Client: A lone cysteine sits in a loop among the helices of this site on barstar, the bacterial inhibitor of barnase. The binder is a nanobody.

Target sequence: MRGSLDAFNDILGGGFGTPDNGWVLRWLNSELSRSALGYEATARRLQRLLRTCHPSNRPAIQVRLLRAEREEGATLFDEIVEIIRDHGPDPDQPQDGIRLELL

Starting nanobody: QVQLQESGGGLVQPGGSLRLSCSASGSLALVKSMGWYRQALGKQRELVANIKVNGRTSYIDSVKGRFTISRDNAKNMVYLQMNSLKPEDTAVYFCNANLYILLGLPGGINYWGQGTQVTVSS

Consultant: Every structure and binding change here is a computed prediction, not an observation. Numbering runs sequentially along each chain, without an antibody scheme, and each step mutates the running best.

Client: Would you expect K32->G, in CDR1, to loosen the binder's hold?

Consultant: Yes, the predicted hold loosens. K32 forms a salt bridge with target E82, whereas the glycine variant has no reliable pose. The cause could be the missing side chain or glycine's flexible backbone.

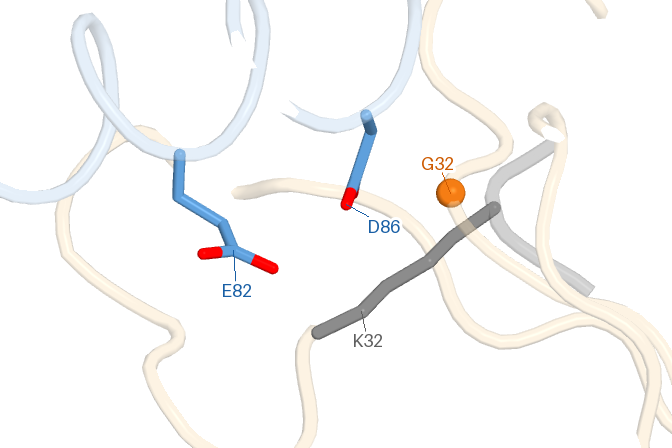
K32->G near target E82 and D86, with the old side chain gray, the new one orange and target residues blue. Throughout, dashed lines are the polar contacts of just the one model drawn; the text goes by what most predictions agree on, which may be fewer bonds.

Client: How does predicted affinity change with Y100->K, in CDR3?

Consultant: Predicted affinity falls. The tyrosine lies against target E79, E82 and I83 and hydrogen-bonds to D86. Lysine might seem suited to those acids, but this variant cannot be placed confidently, suggesting that a flat ring matters more than charge.

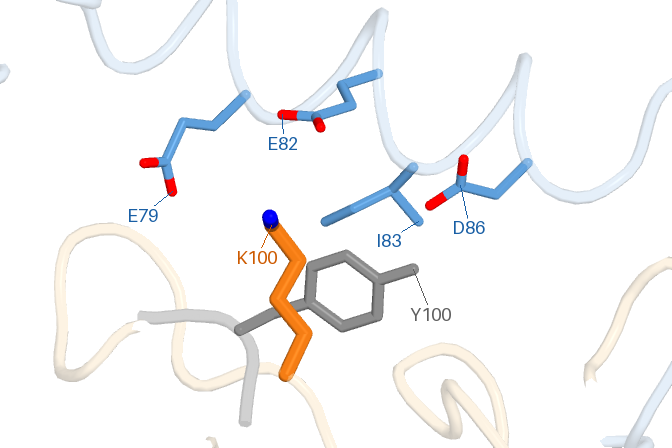
Y100->K beside target E79, E82, I83 and D86.

Client: Does K32->A sacrifice binding strength?

Consultant: No, predicted strength is about the same, and the start remains the running best. Alanine makes no lasting contact, so the bridge to target E82 looks dispensable. That points to flexibility as glycine's problem.

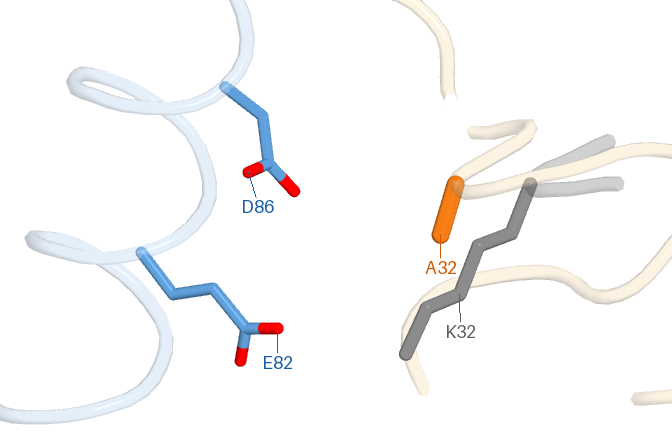
K32->A near target E82 and D86.

Client: Would Y100->H loosen the hold?

Consultant: No, the modelled hold is essentially unchanged, and tyrosine stays. Histidine still rests on target E79, E82 and I83, supporting the case for a ring. The hydrogen bond to target D86 and binder K32's salt bridge disappear, perhaps offset by binder L28 meeting target F16 and binder A29 meeting target N9 and L12.

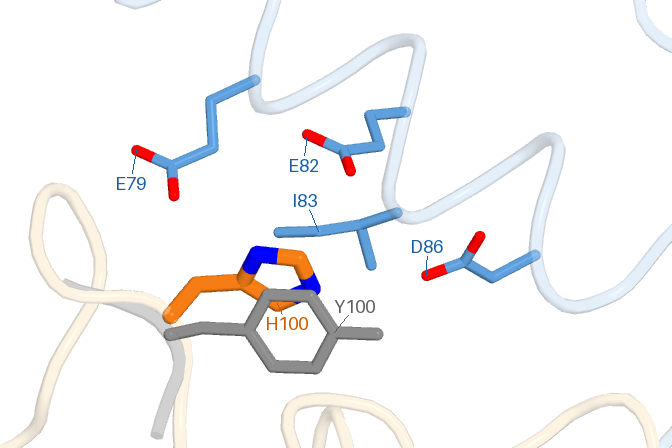
Y100->H beside target E79, E82, I83 and D86.

Client: Describe the change in predicted affinity from N110->Y, in CDR3.

Consultant: Predicted affinity rises, making this the running best. Asparagine only grazes target N57. Tyrosine makes a backbone hydrogen bond with it and packs against both N57 and A60, plausibly because a broad ring covers more of that helix. The pose shifts: binder I101 gains target R45 and L46, while some contacts go, including binder G107's bond to target N57.

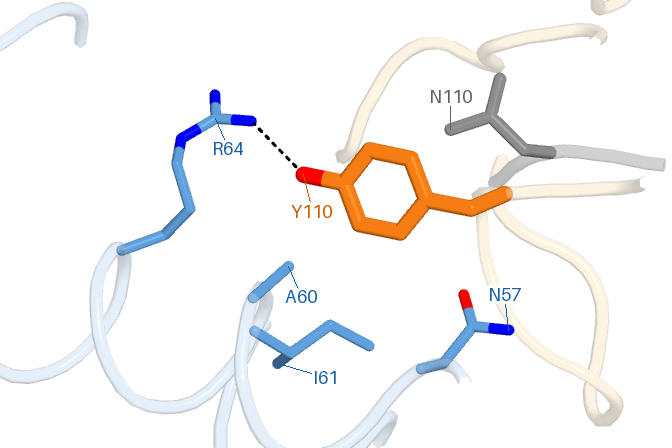
N110->Y beside target N57, A60, I61 and R64.

Client: Does I101->V, also in CDR3, sacrifice strength?

Consultant: Yes, computed strength drops. Valine, one carbon smaller, keeps target R64 and the backbone bond to E79 but loses R45 and L46. The binder shifts, and its P106 loses bonds to target T52 and C53. In this design, the extra carbon seems to help seat the loop.

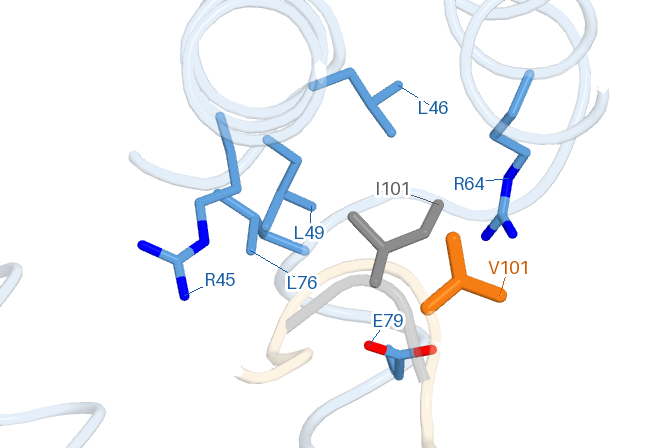
I101->V among target R45, L46, R64 and E79.

Client: Would you expect G108->A to loosen the hold?

Consultant: Yes, the predicted hold loosens greatly. This CDR3 glycine only brushes target C53 and N57, yet alanine leaves no trustworthy pose. Contacts don't explain that; the loop may need a bend that glycine makes most easily.

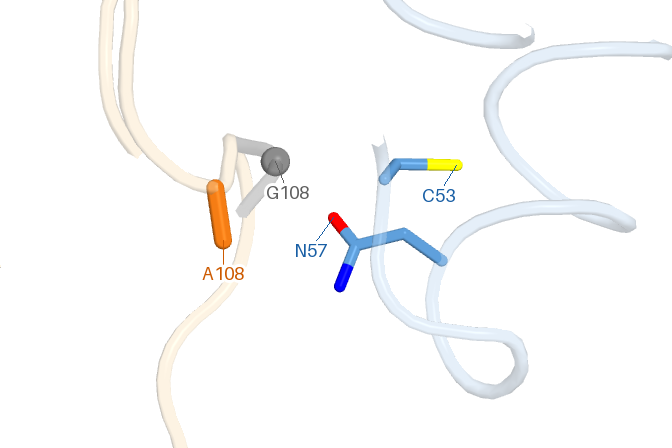
G108->A laid onto the earlier pose, near target C53 and N57.

Client: What happens to predicted affinity with its neighbour, I109->L?

Consultant: Predicted affinity holds steady, so isoleucine stays. Both isomers touch target I61 and form a backbone hydrogen bond with N57. Leucine also reaches target L49, without evident benefit.

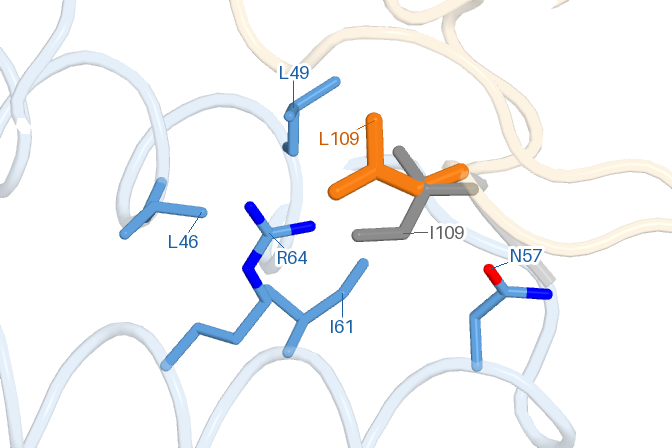
I109->L among target L49, N57 and I61.

Client: Do L30->F, Y100->K and L105->F together sacrifice strength?

Consultant: Yes, much predicted strength is lost, and no dependable pose emerges. Beforehand, L30 in CDR1 has no stable contact and L105 in CDR3 skims target L49. Removing the Y100 ring from target E79 and I83 is a likely contributor, but this step cannot separate the three.

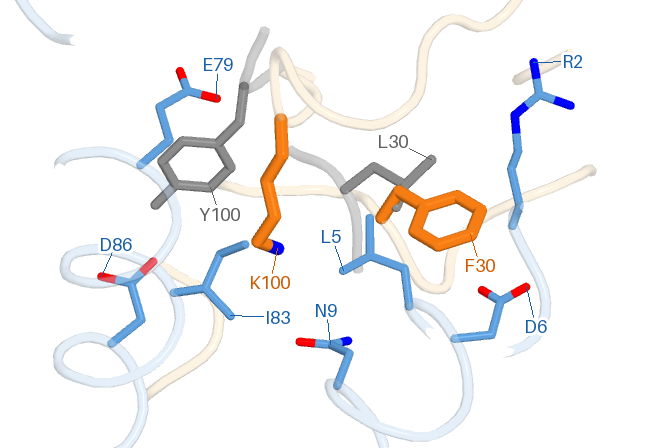
Y100->K and L30->F with target L5, D6, E79, I83 and D86.

Client: Would G108->L loosen the hold?

Consultant: Yes, the modelled hold loosens. Leucine trades glycine's faint contacts for packing against target H54, but the pose moves. Binder L28, V31 and M34 pick up target G15 or F16, while binder I101 loses target R45 and L46, apparently a poor exchange.

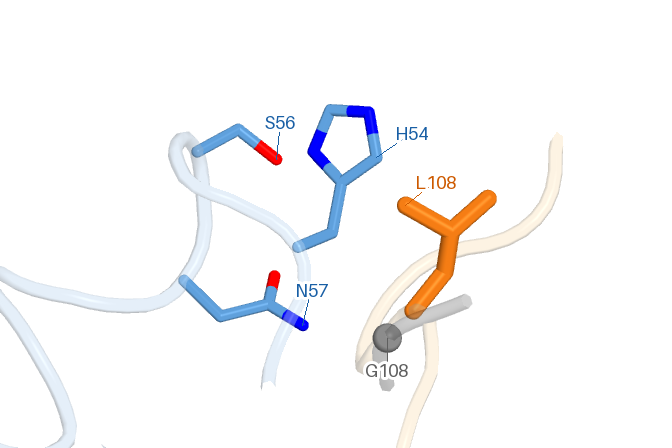
G108->L near target H54, S56 and N57, with the old binder laid onto the new pose.

Client: Describe the predicted effect of Y100->K, I101->Y and I109->T together.

Consultant: Predicted affinity falls steeply, with no credible pose. All three alter CDR3 packing: a ring leaves target I83, a bulkier residue replaces the one against target R45 and L46, and a smaller, polar one replaces the one against target I61. Their separate costs are unknown.

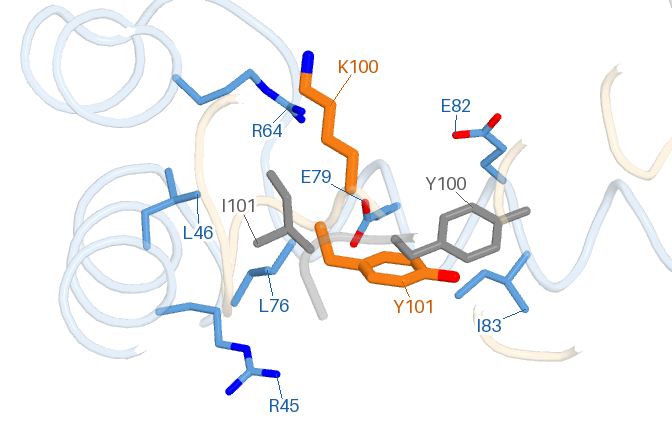
I101->Y and Y100->K laid onto the earlier pose, near target R45, L46, E79 and I83.

Client: Does Y100->K alone sacrifice strength, now that the binder carries Y110?

Consultant: Yes, predicted strength drops sharply, and the placement is again uncertain. Lysine appears unable to replace the ring's packing on target E79 and I83. This mutation could by itself account for the losses in both combinations containing it, though that doesn't clear its companions.

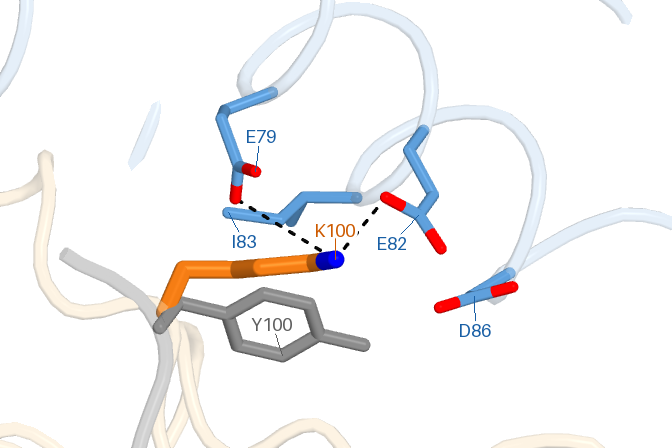
Y100->K beside target E79, E82, I83 and D86.

Client: Would you expect G108->N to loosen the hold?

Consultant: Yes, the expected hold is looser. Like leucine, asparagine meets target H54 in a shifted pose that parts binder I101 from target R45 and L46. Small, greasy and polar replacements all lose ground, so glycine's backbone freedom or lack of bulk probably matters.

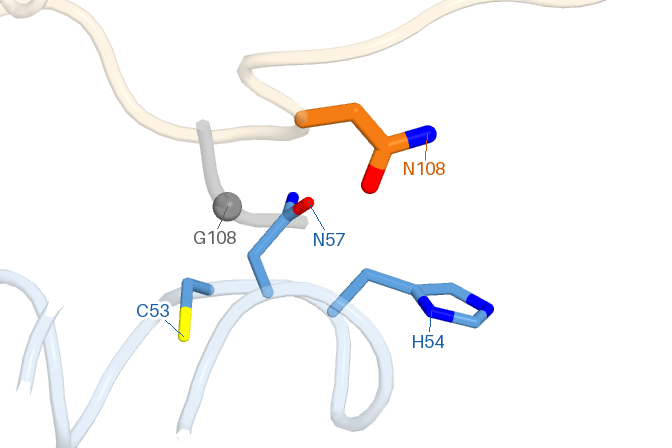
G108->N near target C53, H54 and N57.

Client: How does predicted affinity respond to A29->S, K52->R and I101->V together?

Consultant: Predicted affinity rises, and all three enter the running best. Neither A29 in CDR1 nor K52 in CDR2 has a steady partner. Now S29 hydrogen-bonds to target D10 and makes a backbone bond with N9, while R52's broad, charged tip bridges target E82 and D86. V101 keeps target L46 and its backbone bonds to R45 and E79, but stops packing on R45 and R64. Since valine alone does worse, the new polar contacts probably supply the gain, though neither is isolated.

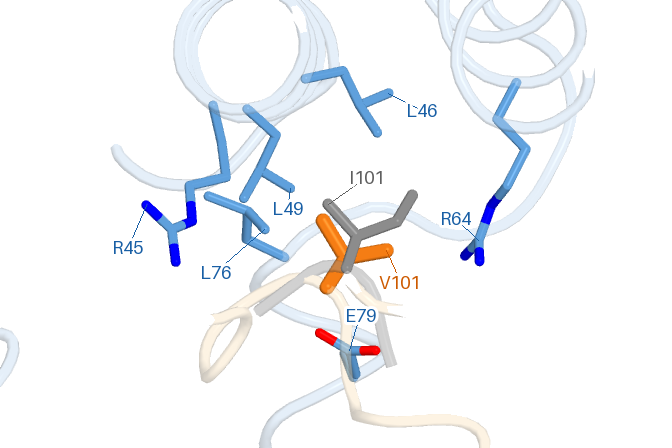
I101->V among target R45, L46, R64 and E79.

Client: Does I109->L sacrifice strength in this setting?

Consultant: No, computed strength is preserved, and the running best is unchanged. Leucine again keeps target N57 and I61 and adds L49, while binder V101 gains packing on target R45 and L76. Extra contacts need not mean a better design.

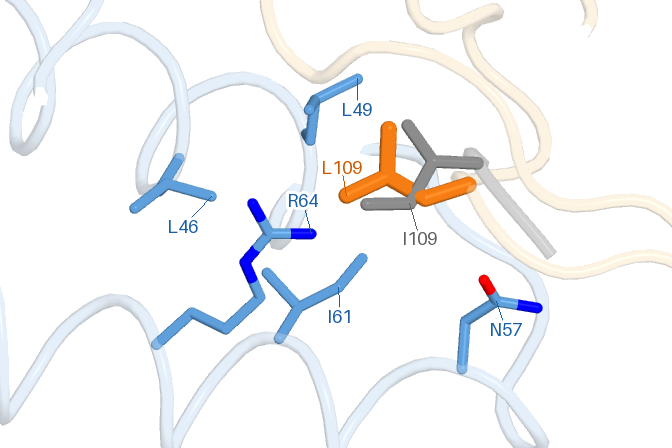
I109->L among target L49, N57 and I61.

Client: Would S29->T, G104->P and P106->S together loosen the hold?

Consultant: Yes, the predicted hold loosens greatly. T29 keeps the backbone bond with target N9 but loses D10. In CDR3, P104 retains the bond to target R45 and adds packing on R2, while S106 gives up proline's backbone bonds to target T52 and C53 and merely grazes L49. The pose shifts too. Moving a rigid proline may reshape the loop, but no single mutation can be blamed.

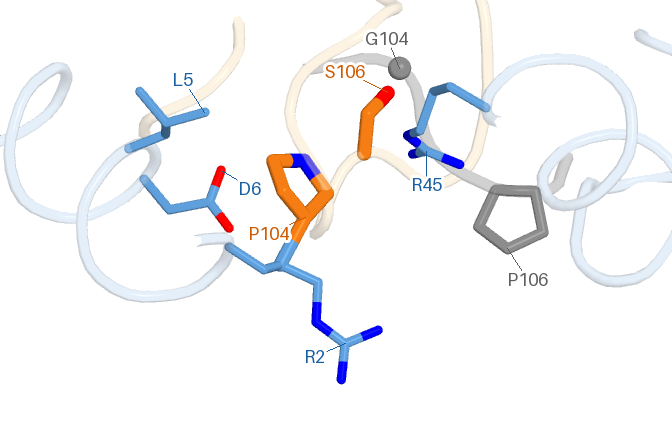
G104->P and P106->S with target R2, L5, D6 and R45, the old binder laid onto the new pose.

Client: Describe the change in predicted affinity from V53->P, in CDR2.

Consultant: Predicted affinity rises, and proline joins the running best. Local contacts don't explain it: valine packs against target D86, which proline hardly reaches. Elsewhere, binder V101 gains packing on target R45 and L76, while binder L103 loses target N9 and I83. Proline may stiffen CDR2 between R52 and N54, which both engage target D86.

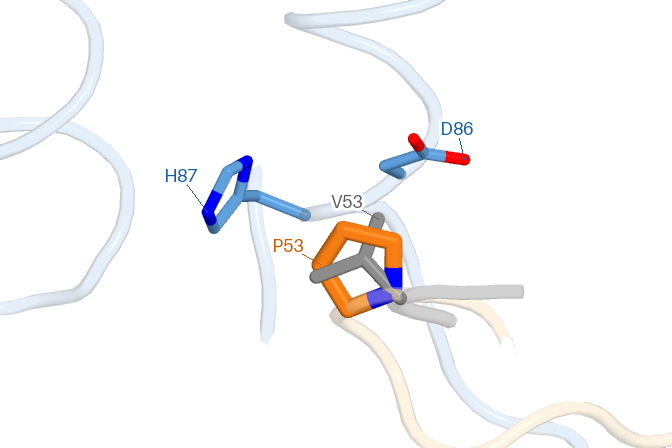
V53->P near target D86 and H87.

Client: Do S29->K, N54->R and G108->I together sacrifice strength?

Consultant: Yes, predicted strength falls a long way, leaving no convincing pose. The mutations replace the serine bonded to target D10, the asparagine bonded to target D86's backbone, and the sensitive glycine. Earlier steps make the glycine a suspect, but all three may contribute.

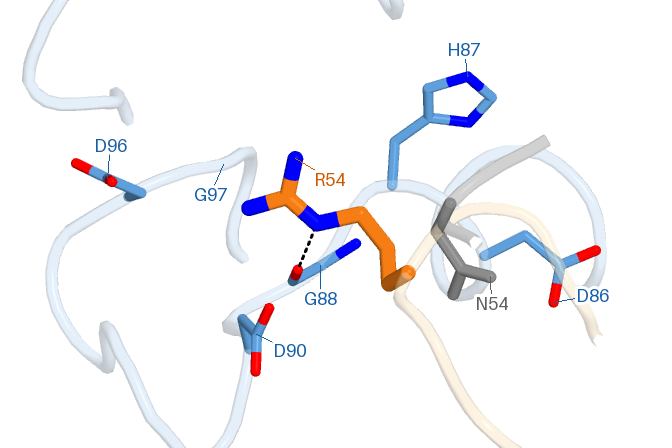
N54->R near target D86, H87, D90 and D96.

Client: Would you expect P106->D to loosen the hold?

Consultant: Yes, the modelled hold is far looser. The backbone bonds to target T52 and C53 give way to one with N57. In the shifted pose, binder K32 regains target E82, but binder V101 loses target R45. Proline probably holds CDR3 in a shape that pairs with the target's loop, which also fits the serine variant.

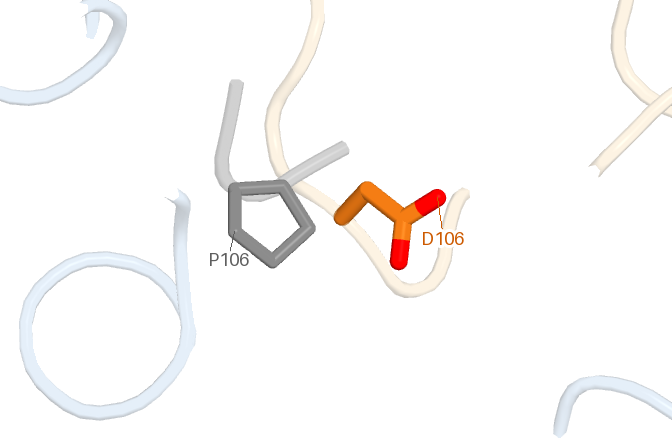
P106->D, with the old binder laid onto the new pose.

Client: Which design is best overall?

Consultant: The one carrying A29->S, K52->R, V53->P, I101->V and N110->Y. It is predicted to bind far better than the start, with moderate confidence in its interface.

Final sequence: QVQLQESGGGLVQPGGSLRLSCSASGSLSLVKSMGWYRQALGKQRELVANIRPNGRTSYIDSVKGRFTISRDNAKNMVYLQMNSLKPEDTAVYFCNANLYVLLGLPGGIYYWGQGTQVTVSS

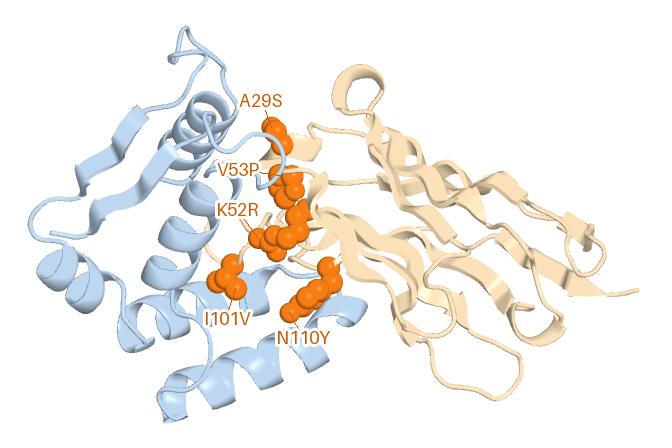
The final complex, with barstar pale blue, the nanobody pale orange and side chains that differ from the start as orange spheres.

Client: So what does this target want from a binder?

Consultant: The predictions favor an interface carried by CDR3. They favor a ring at binder position 100 against target E79, E82 and I83, and tyrosine at 110 against target N57 and A60, with a hydrogen bond to R64. Aliphatic side chains suit 101 and 102, around target L46, L76 and I80, though valine at 101 succeeds only alongside other mutations. Either isoleucine or leucine serves at 109. Much of the grip runs through backbone bonds to target R45, E79 and T52 to H54, apparently supported by binder P106 and G108.

Around that core, they favor binder S29 by target D10 together with binder R52 across target E82 and D86, followed by proline at 53. Avoid lysine at 100 despite the nearby acids, glycine at 32, and replacing P106 or G108.